Side-chain edits in a nanobody designed against a gammaproteobacterial toxin

The target is a toxin from Gammaproteobacteria, or possibly one domain of it: MYKLSNKAAEDFGGIYEYTFLNFGEQQADRYVEEMEASLNTLSGSPMIGRECSEIGPGIRRHDHHKHAFFYRIREQDIFILRILHQQMDPLLHLM

The starting binder is a nanobody (VHH): QVQLQESGGGLVQAGGSLRLSCAASGYTDNLNVMAWYRQAPGKEREFVAAIFYAGVTRYADSVKGRFTISRDNAKNTVYLQMNSLKPEDTAVYYCAASSSIGFRSLDYWGQGTQVTVSS

Computed backbone of the complex, before any changes:
């Protein structure tokens, strides 16, 4: 199971809206399905993400196509902190 | 445990309006997706509209321009403003929600509220 921070929910909304406006409804829905499958896989095996101690203690990163999920492992779930484009500097955007 | 409670259903004449509300309770984390589905007798449940936490919306083609979905994130409440109602809009309307990013398979469902549009 995964949960989104408010910032991650806003990140997702921006990604969905961008994809919808530039590539249309079907592509946006397909990308959401792929992202959700990736998040579900990550929830089942949360240690597959790379440790990112340079960003902060307990933060991990998992990539999916052009985006990276930044998350912490909690007792009952994974907590998605941000969903950032791979070209973005995470130190500039996680703060 | 998350509970969803719909309200605002009823009987209305064709061309009229109704506003549905759905309040979520028992939730400790954000509900990224809130949505409305409907089911007419003898038919499969169908998607009506969805709204994400960030405010981005999706609508079924059959309701575009007539229905407006909105949400109040502070209250975890979703609304459906239904204008220019037609007899084919008659159905049980279900509120649905999830903490995930998908809106085609939602985790939490309300009991439904009846909307009846008379000609």
């Amino acid at each position: 199971m995964y949960k989104l921070s408010n910032k991650a929910a806003e990140d997702f909304g921006g990604i969905y809206e961008y994809t919808f406006l530039n590539f249309g409804e079907q592509q946006a829905d397909r990308y959401v399905e792929e992202m959700e499958a990736s998040l579900n896989t990550l929830s089942g095996s949360p240690m597959i993400g790379r440790e990112c101690s340079e960003i902060g203690p307990g933060i991990r990163r998992h990539d999916h196509h052009k985006h990276a999920f930044f998350y912490r492992i909690r007792e009952q779930d994974i907590f998605i902190l941000r969903i950032l484009h791979q070209q973005m500097d995470p130190l500039l955007h996680l703060m | 445990q998350v509970q969803l409670q719909e309200s605002g259903g009823g009987l209305v004449q064709a061309g009229g309006s109704l506003r549905l509300s759905c309040a979520a309770s028992g939730y400790t984390d954000n509900l990224n997706v809130m949505a409305w589905y409907r089911q007419a007798p003898g038919k499969e449940r169908e998607f009506v509209a969805a709204i994400f936490y960030a405010g981005v919306t999706r609508y079924a083609d059959s309701v575009k321009g007539r229905f407006t979905i909105s949400r109040d994130n502070a209250k975890n409440t979703v609304y459906l403003q239904m204008n220019s109602l037609k007899p084919e809009d008659t159905a049980v309307y279900y509120c649905a929600a999830s903490s995930s990013i998908g809106f085609r398979s939602l985790d939490y469902w309300g009991q439904g509220t009846q909307v009846t549009v008379s000609s």

The site combines the target's N-terminal strand with helical surfaces running from Asn6 to Glu17 and from Glu25 to Leu39. Hydrophobic target residues, including Phe12, Val32 and Met35, lie among acidic ones such as Asp29, Glu33 and Glu36. All structures and binding effects described here are computed, not measured in a laboratory. Numbering is sequential along each chain and follows no antibody scheme. Each round edits the running best binder and is judged against it.

Round 1 makes p.Gly102Ser in CDR3, where the glycine only grazes target Val32 and Glu36. Binding-wise, the variant is predicted to be improved, and it becomes the running best. The serine merely brushes target Glu36, so contacts do not explain the gain; it may help by making the loop less flexible.

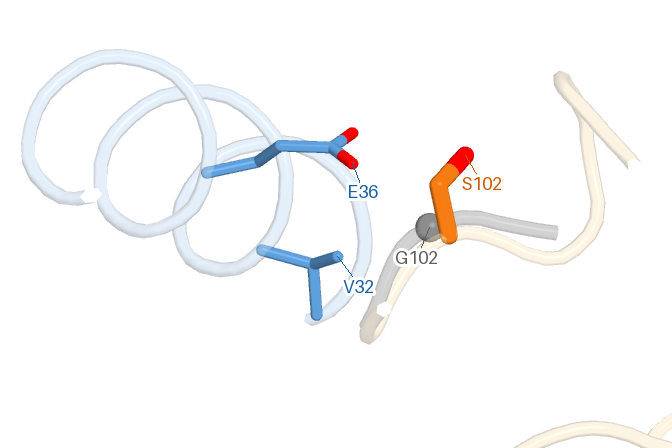
The p.Gly102Ser edit beside target Val32 and Glu36, with the old side chain gray, the new one orange and target residues blue. Throughout, dashed lines are the polar contacts of just the one model drawn; some don't hold up in repeat predictions, and the text doesn't count them.

Round 2 tests p.Asn30Asp + p.Ser102Asp. The CDR1 asparagine hydrogen-bonds to target Asn6, and the CDR3 serine lies lightly against target Glu36. The variant is expected to bind the target worse and is dropped. Binder Asp30 now rests on target Lys3 and binder Asp102 on target Glu36, while binder Arg58 loses its hold on target Tyr16. The lost hydrogen bonds or the meeting of like charges could be responsible, but neither edit is isolated.

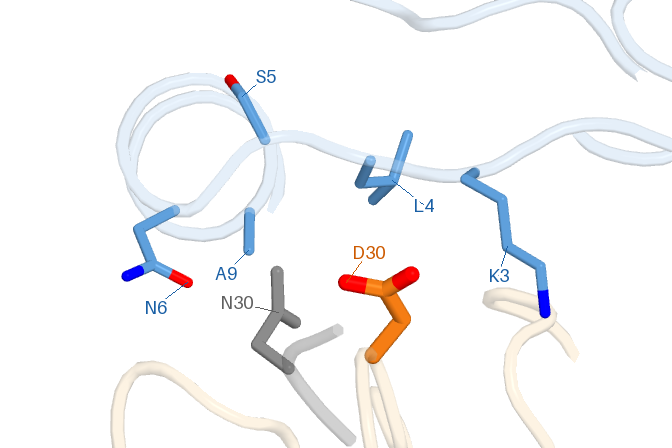
The p.Asn30Asp edit with target Lys3, Leu4, Ser5, Asn6 and Ala9.

Round 3 introduces p.Tyr53His in CDR2. The tyrosine hydrogen-bonds to target Asn6 and lies across target Asn6, Ala9 and Glu10. The modelled interaction suffers badly, so tyrosine stays. Histidine still meets target Asn6 and Ala9, but neither it nor binder Asn30 hydrogen-bonds to Asn6. Its smaller, more polar ring probably covers this helix face less well.

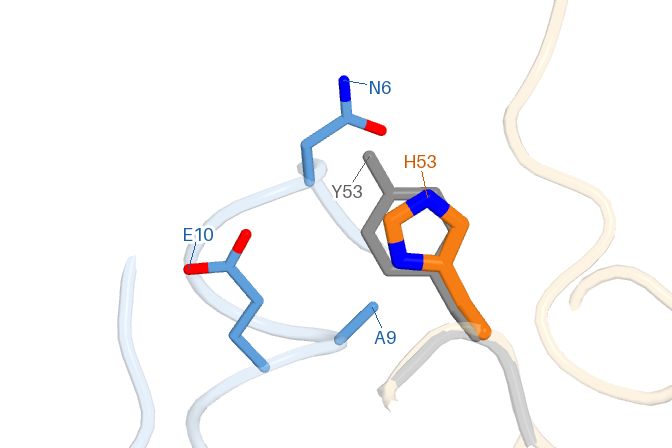
The p.Tyr53His edit with target Asn6, Ala9 and Glu10.

Round 4 makes p.Phe52Val, at a CDR2 residue that sits against target Phe12 and Tyr16. With this edit, predicted affinity falls steeply, and the variant is set aside. Valine reaches only target Phe12, and binder Arg104 loses its salt bridge to target Asp29. A short, branched side chain seems unable to span the target's aromatic patch.

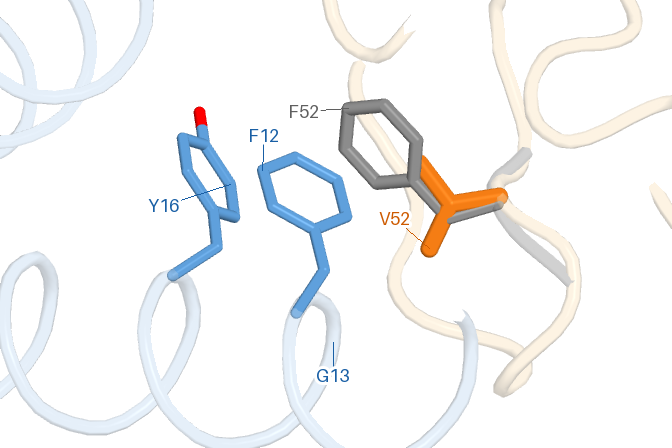
The p.Phe52Val edit with target Phe12, Gly13 and Tyr16.

Round 5 tests p.Ile101Arg in CDR3. The isoleucine backbone hydrogen-bonds to target Tyr2, and its side chain nestles among target Phe12, Val32, Met35 and Glu36. Computed binding is severely impaired, and isoleucine is retained. The variant cannot be placed reliably on the target, so its contacts are unknown. A long, charged side chain is probably costly to bury in this largely hydrophobic pocket.

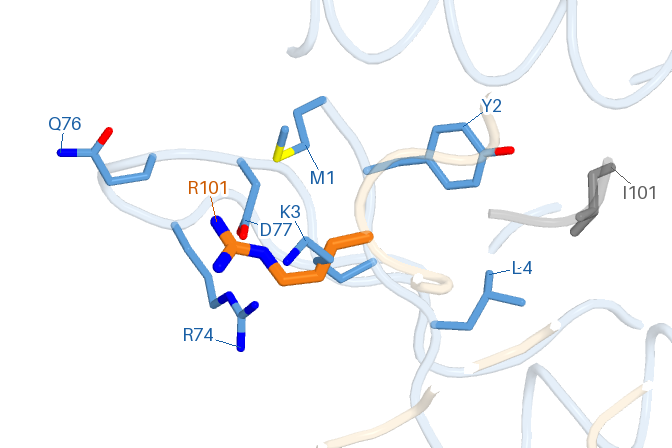
The p.Ile101Arg variant laid onto the earlier design's pose, with target Met1 to Leu4, Arg74, Gln76 and Asp77.

Round 6 makes p.Asp29Glu in CDR1, where the binder's aspartate forms salt bridges with target Lys3 and Arg74. The variant is predicted to bind about equally well, and the running best stands. Glutamate makes no lasting contact with the target, which suggests that those salt bridges contribute little, as is common for ion pairs exposed to water.

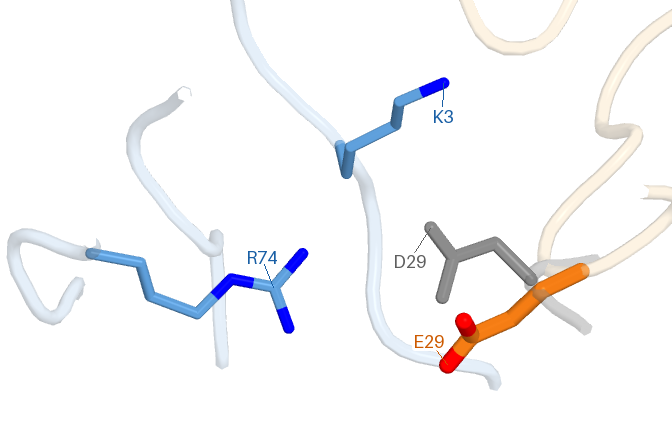
The p.Asp29Glu edit with target Lys3 and Arg74.

Round 7 introduces p.Tyr53Val, replacing the CDR2 ring that covers target Asn6, Ala9 and Glu10. The computed interaction suffers heavily, and the edit is discarded. Valine only skims target Ala9, and the hydrogen bond from binder Asn30 to target Asn6 also disappears. Hydrophobic character without enough reach appears insufficient here.

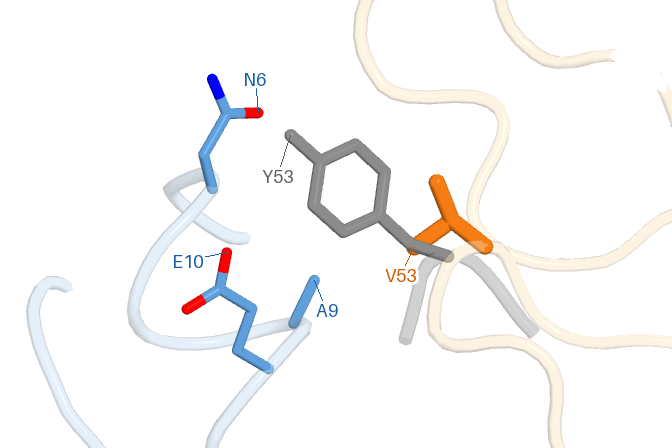
The p.Tyr53Val edit with target Asn6, Ala9 and Glu10.

Round 8 tests p.Tyr27Arg, at a CDR1 position with no persistent target contact. Predicted affinity is roughly preserved, and the edit is not carried forward. Arginine likewise finds no stable partner, which probably explains the tolerance. The links from binder Asp29 to target Arg74 and from binder Asn30 to target Asn6 vanish at no evident cost.

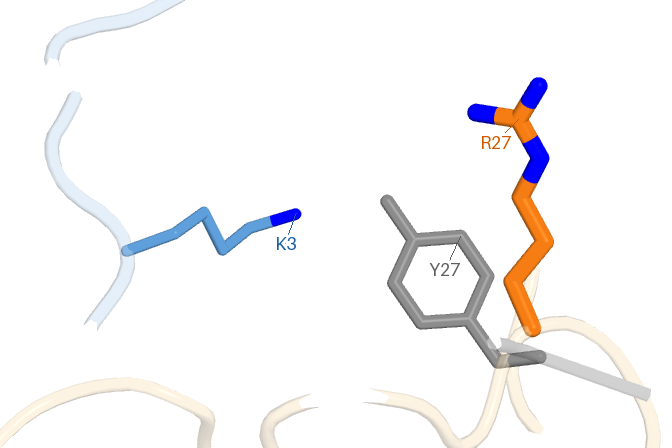
The p.Tyr27Arg edit with target Lys3.

Round 9 makes p.Ser100Gly in CDR3, where the serine leans on target Tyr2. Binding-wise, the variant is modelled as improved and becomes the running best. Glycine hardly meets that tyrosine, but binder Phe103 now settles against target Asp29, while binder Arg58 lets go of target Tyr16. These mixed changes give no clear explanation. Glycine may allow a backbone shape that seats the neighbouring loop residues more comfortably.

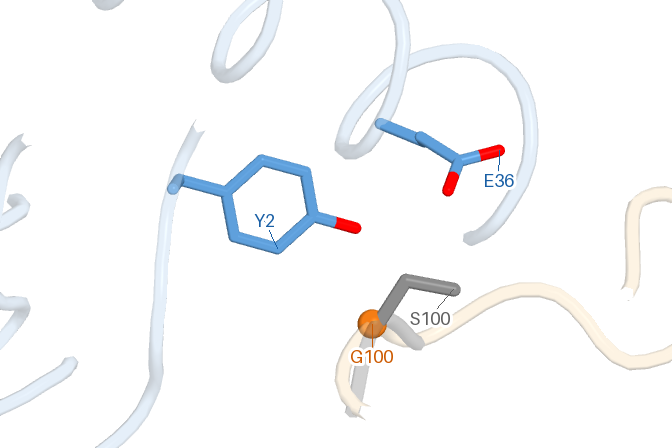
The p.Ser100Gly edit with target Tyr2 and Glu36.

Round 10 tests p.Ile101Tyr + p.Arg104Asp, both in CDR3. The isoleucine occupies the pocket around target Phe12, Val32 and Met35, and the arginine pairs with target Asp29. The variant is expected to bind far worse and is dropped. No dependable bound arrangement emerges. Tyrosine may overfill the pocket and aspartate may be repelled by the acidic helix, but their shares of the loss cannot be separated.

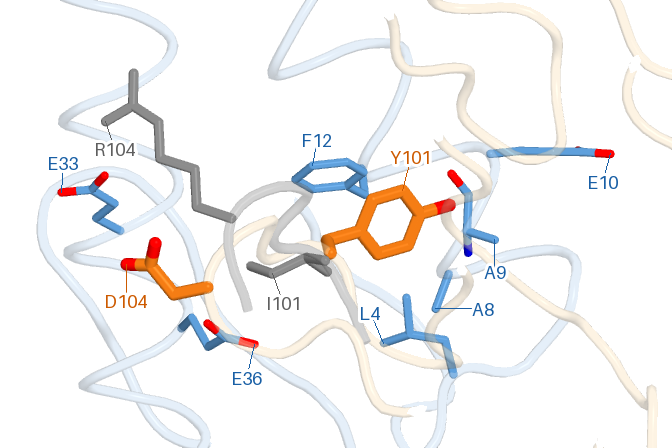
The p.Ile101Tyr + p.Arg104Asp variant laid onto the earlier design's pose, with target residues including Leu4, Phe12, Glu33 and Glu36.

Round 11 introduces p.Ala54Tyr in CDR2, where alanine lightly contacts target Ala9, Glu10 and Gly13. The predicted interaction suffers greatly, so alanine stays. The new ring lies on target Glu10, but neighbouring binder Tyr53 loses its packing against target Asn6, Ala9 and Glu10. Extra bulk this close to the helix probably displaces that neighbour.

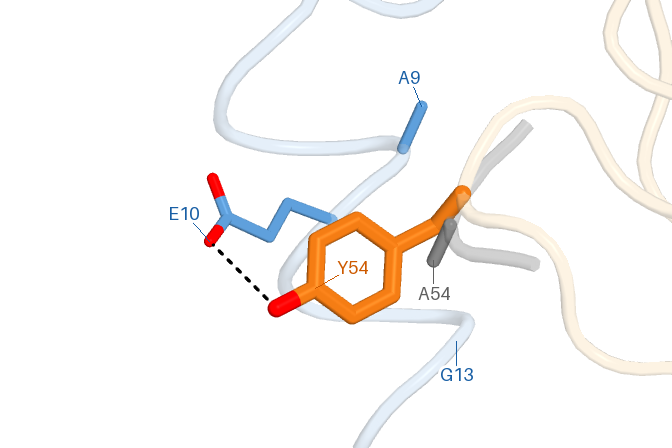
The p.Ala54Tyr edit with target Ala9, Glu10 and Gly13.

Round 12 makes p.Tyr53Leu; in the running best, this tyrosine rests on target Asn6, Ala9 and Glu10. Computed affinity drops, and the edit is not kept. Leucine holds only target Ala9, and the salt bridge from binder Arg104 to target Asp29 is lost. Leucine presumably supplies some nonpolar surface but lacks the broad, flat face of a ring.

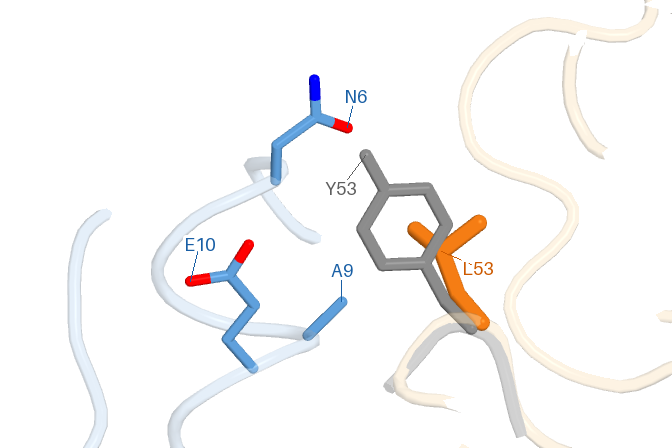
The p.Tyr53Leu edit with target Asn6, Ala9 and Glu10.

Round 13 tests p.Phe103Val in CDR3, where the phenylalanine lies against target Asp29. Predicted binding is impaired, leaving the running best in place. Valine has no consistent target contact, and among several other shifts binder Phe52 parts from target Tyr16. The new side chain is probably too short to reach the helix.

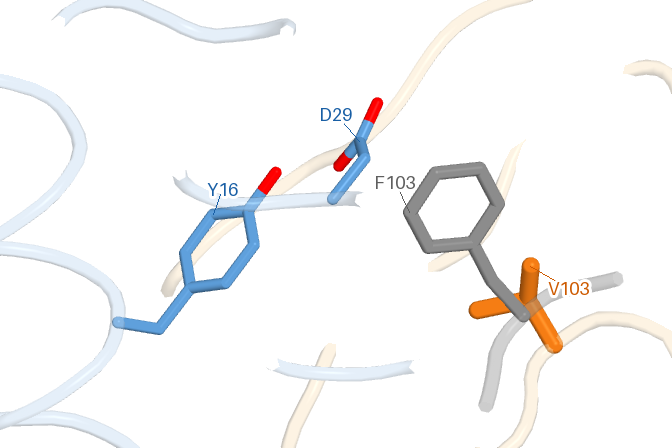
The p.Phe103Val edit with target Tyr16 and Asp29.

Round 14 makes p.Phe52Asn, at the CDR2 ring that contacts target Phe12 and Tyr16. The variant is predicted to bind the target far worse and is discarded. Asparagine scarcely reaches target Phe12, and binder Lys64 loses a salt bridge to target Glu25, although binder Arg58 regains its hydrogen bond to target Tyr16. As with valine, the likely cost is the loss of a large surface against the target's aromatic rings.

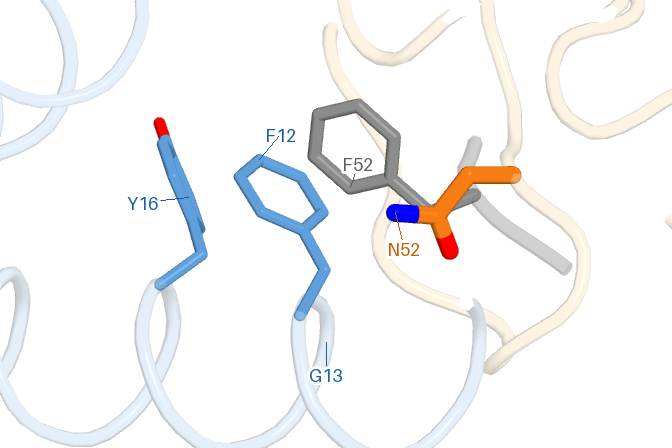
The p.Phe52Asn edit with target Phe12, Gly13 and Tyr16.

Round 15 tests p.Phe52Trp + p.Ser99Tyr. The phenylalanine sits on target Phe12 and Tyr16, and the CDR3 serine just brushes target Lys3 and Leu4. The modelled interaction benefits, and both edits enter the running best. Tryptophan keeps the aromatic contacts, while the new tyrosine lies along target Met1 and Lys3. Binder Ile101, Ser102 and Arg104 also gain packing against target Leu4, Glu36 and Glu33, respectively. The larger rings plausibly bury more surface, though neither edit can be credited alone.

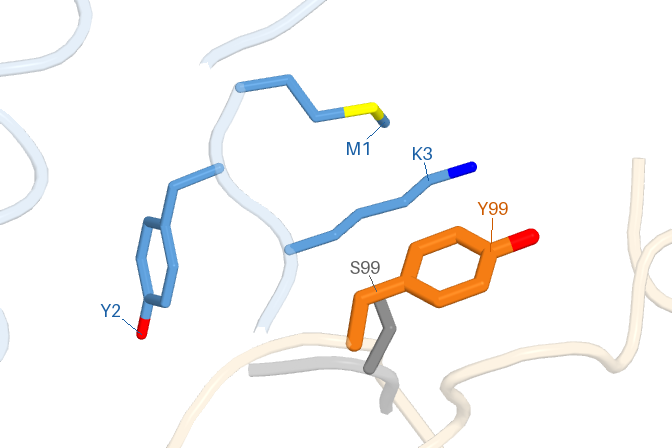
The p.Ser99Tyr edit with target Met1, Tyr2 and Lys3.

Round 16 introduces p.Ser105Tyr in CDR3, where serine makes glancing contact with target Glu36. Expected affinity is about the same, and serine is retained. The tyrosine does not settle on the target, so its added surface probably goes unused.

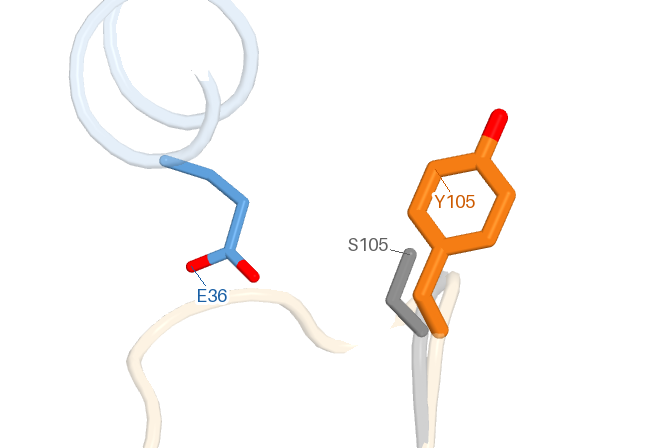
The p.Ser105Tyr edit with target Glu36.

Round 17 makes p.Phe103Arg, replacing the CDR3 ring beside target Asp29. Binding-wise, the variant is predicted to be essentially unchanged and is not adopted. Arginine forms a salt bridge with that aspartate, and binder Arg58 gains packing against target Tyr16. The ion pair seems to substitute for the ring's contact. Taken with the valine result, this suggests that reach matters more here than aromatic character.

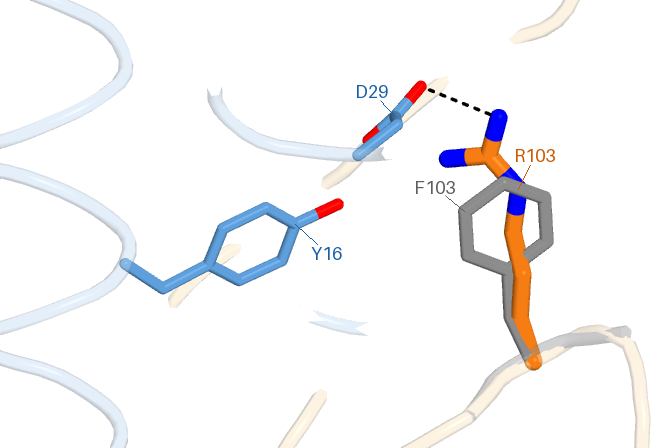
The p.Phe103Arg edit with target Tyr16 and Asp29.

Round 18 tests p.Tyr53Phe. The CDR2 tyrosine currently hydrogen-bonds to target Asn6 and covers target Asn6 and Ala9. The variant is computed to bind about equally well, and tyrosine stays. Phenylalanine keeps the packing without the hydrogen bond. Together with the histidine, valine and leucine variants, this points to the six-membered aromatic ring as the useful feature, with little added by the hydroxyl.

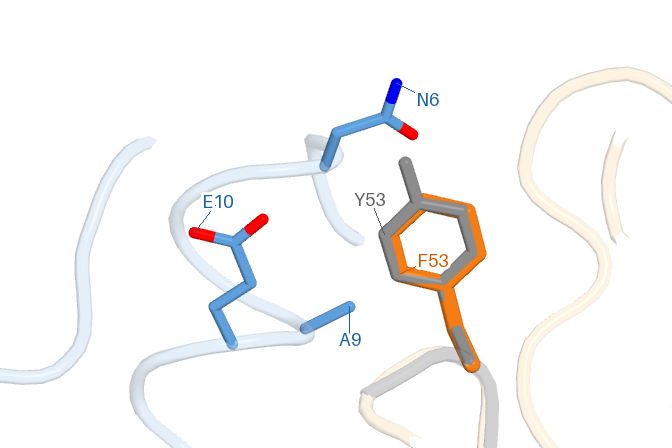
The p.Tyr53Phe edit with target Asn6, Ala9 and Glu10.

Round 19 introduces p.Ala54Arg + p.Ile101Asn. The CDR2 alanine skims target Ala9, Glu10 and Gly13. The CDR3 isoleucine contacts target Leu4, Phe12, Val32, Met35, Glu36 and Leu39, with its backbone hydrogen-bonded to target Tyr2. The predicted interaction suffers severely, and neither edit is kept. The variant's position on the target is too uncertain to assign contacts. Crowding at the helix and a polar group in the hydrophobic pocket would both fit earlier rounds, but this pair does not distinguish them.

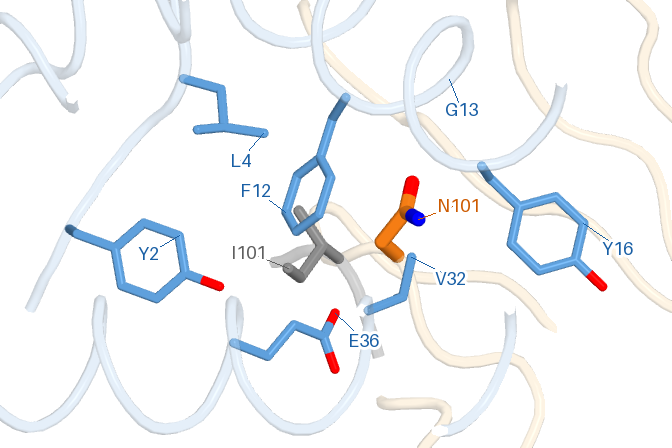
The p.Ile101Asn edit with target residues including Tyr2, Leu4, Phe12, Val32 and Glu36.

The best design overall comes from round 15, carries p.Phe52Trp + p.Ser99Tyr + p.Ser100Gly + p.Gly102Ser, and is predicted to bind far better than the start: QVQLQESGGGLVQAGGSLRLSCAASGYTDNLNVMAWYRQAPGKEREFVAAIWYAGVTRYADSVKGRFTISRDNAKNTVYLQMNSLKPEDTAVYYCAASYGISFRSLDYWGQGTQVTVSS

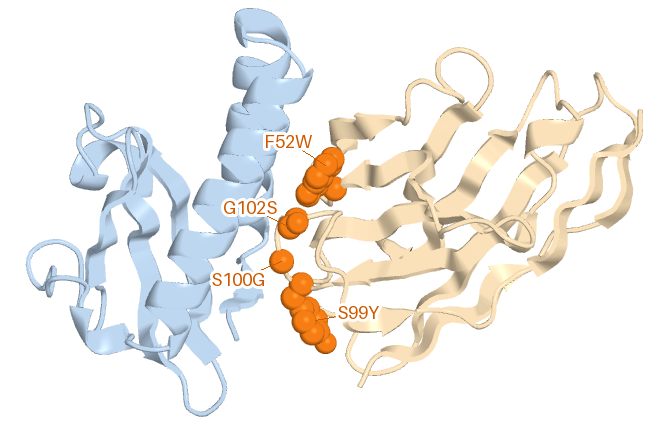
The whole final complex, with the target pale blue, the binder pale orange and the side chains that differ from the start as orange spheres.

Against this target, the predictions favor an interface carried by binder positions 52, 53 and 101. Position 52 suits a large aromatic side chain, phenylalanine or tryptophan, against target Phe12 and Tyr16. Position 53 suits tyrosine or phenylalanine over target Asn6 and Ala9, with a small neighbour such as alanine at position 54. Isoleucine at position 101 fills the hydrophobic pocket, and every variant that replaces it fares far worse, although only arginine is tested alone.

Around that isoleucine, the predictions favor glycine at binder position 100, serine at 102, and a side chain at 103 long enough to reach target Asp29, whether phenylalanine or arginine. Binder Tyr99 extends the interface along the target's N-terminus, but its benefit is seen only together with binder Trp52. Binder Arg58, Lys64 and Arg104 complement target Glu25 and Asp29, though no round isolates their value. The edits tried at binder positions 27, 29 and 105 make little predicted difference.

The predictions disfavor small or polar replacements for the rings at binder positions 52 and 53, bulk at 54, charge at 101 and a short side chain at 103. On the weaker evidence of paired edits, they also argue against polar or oversized residues at 101 and against new acidic groups facing the target's acidic helix.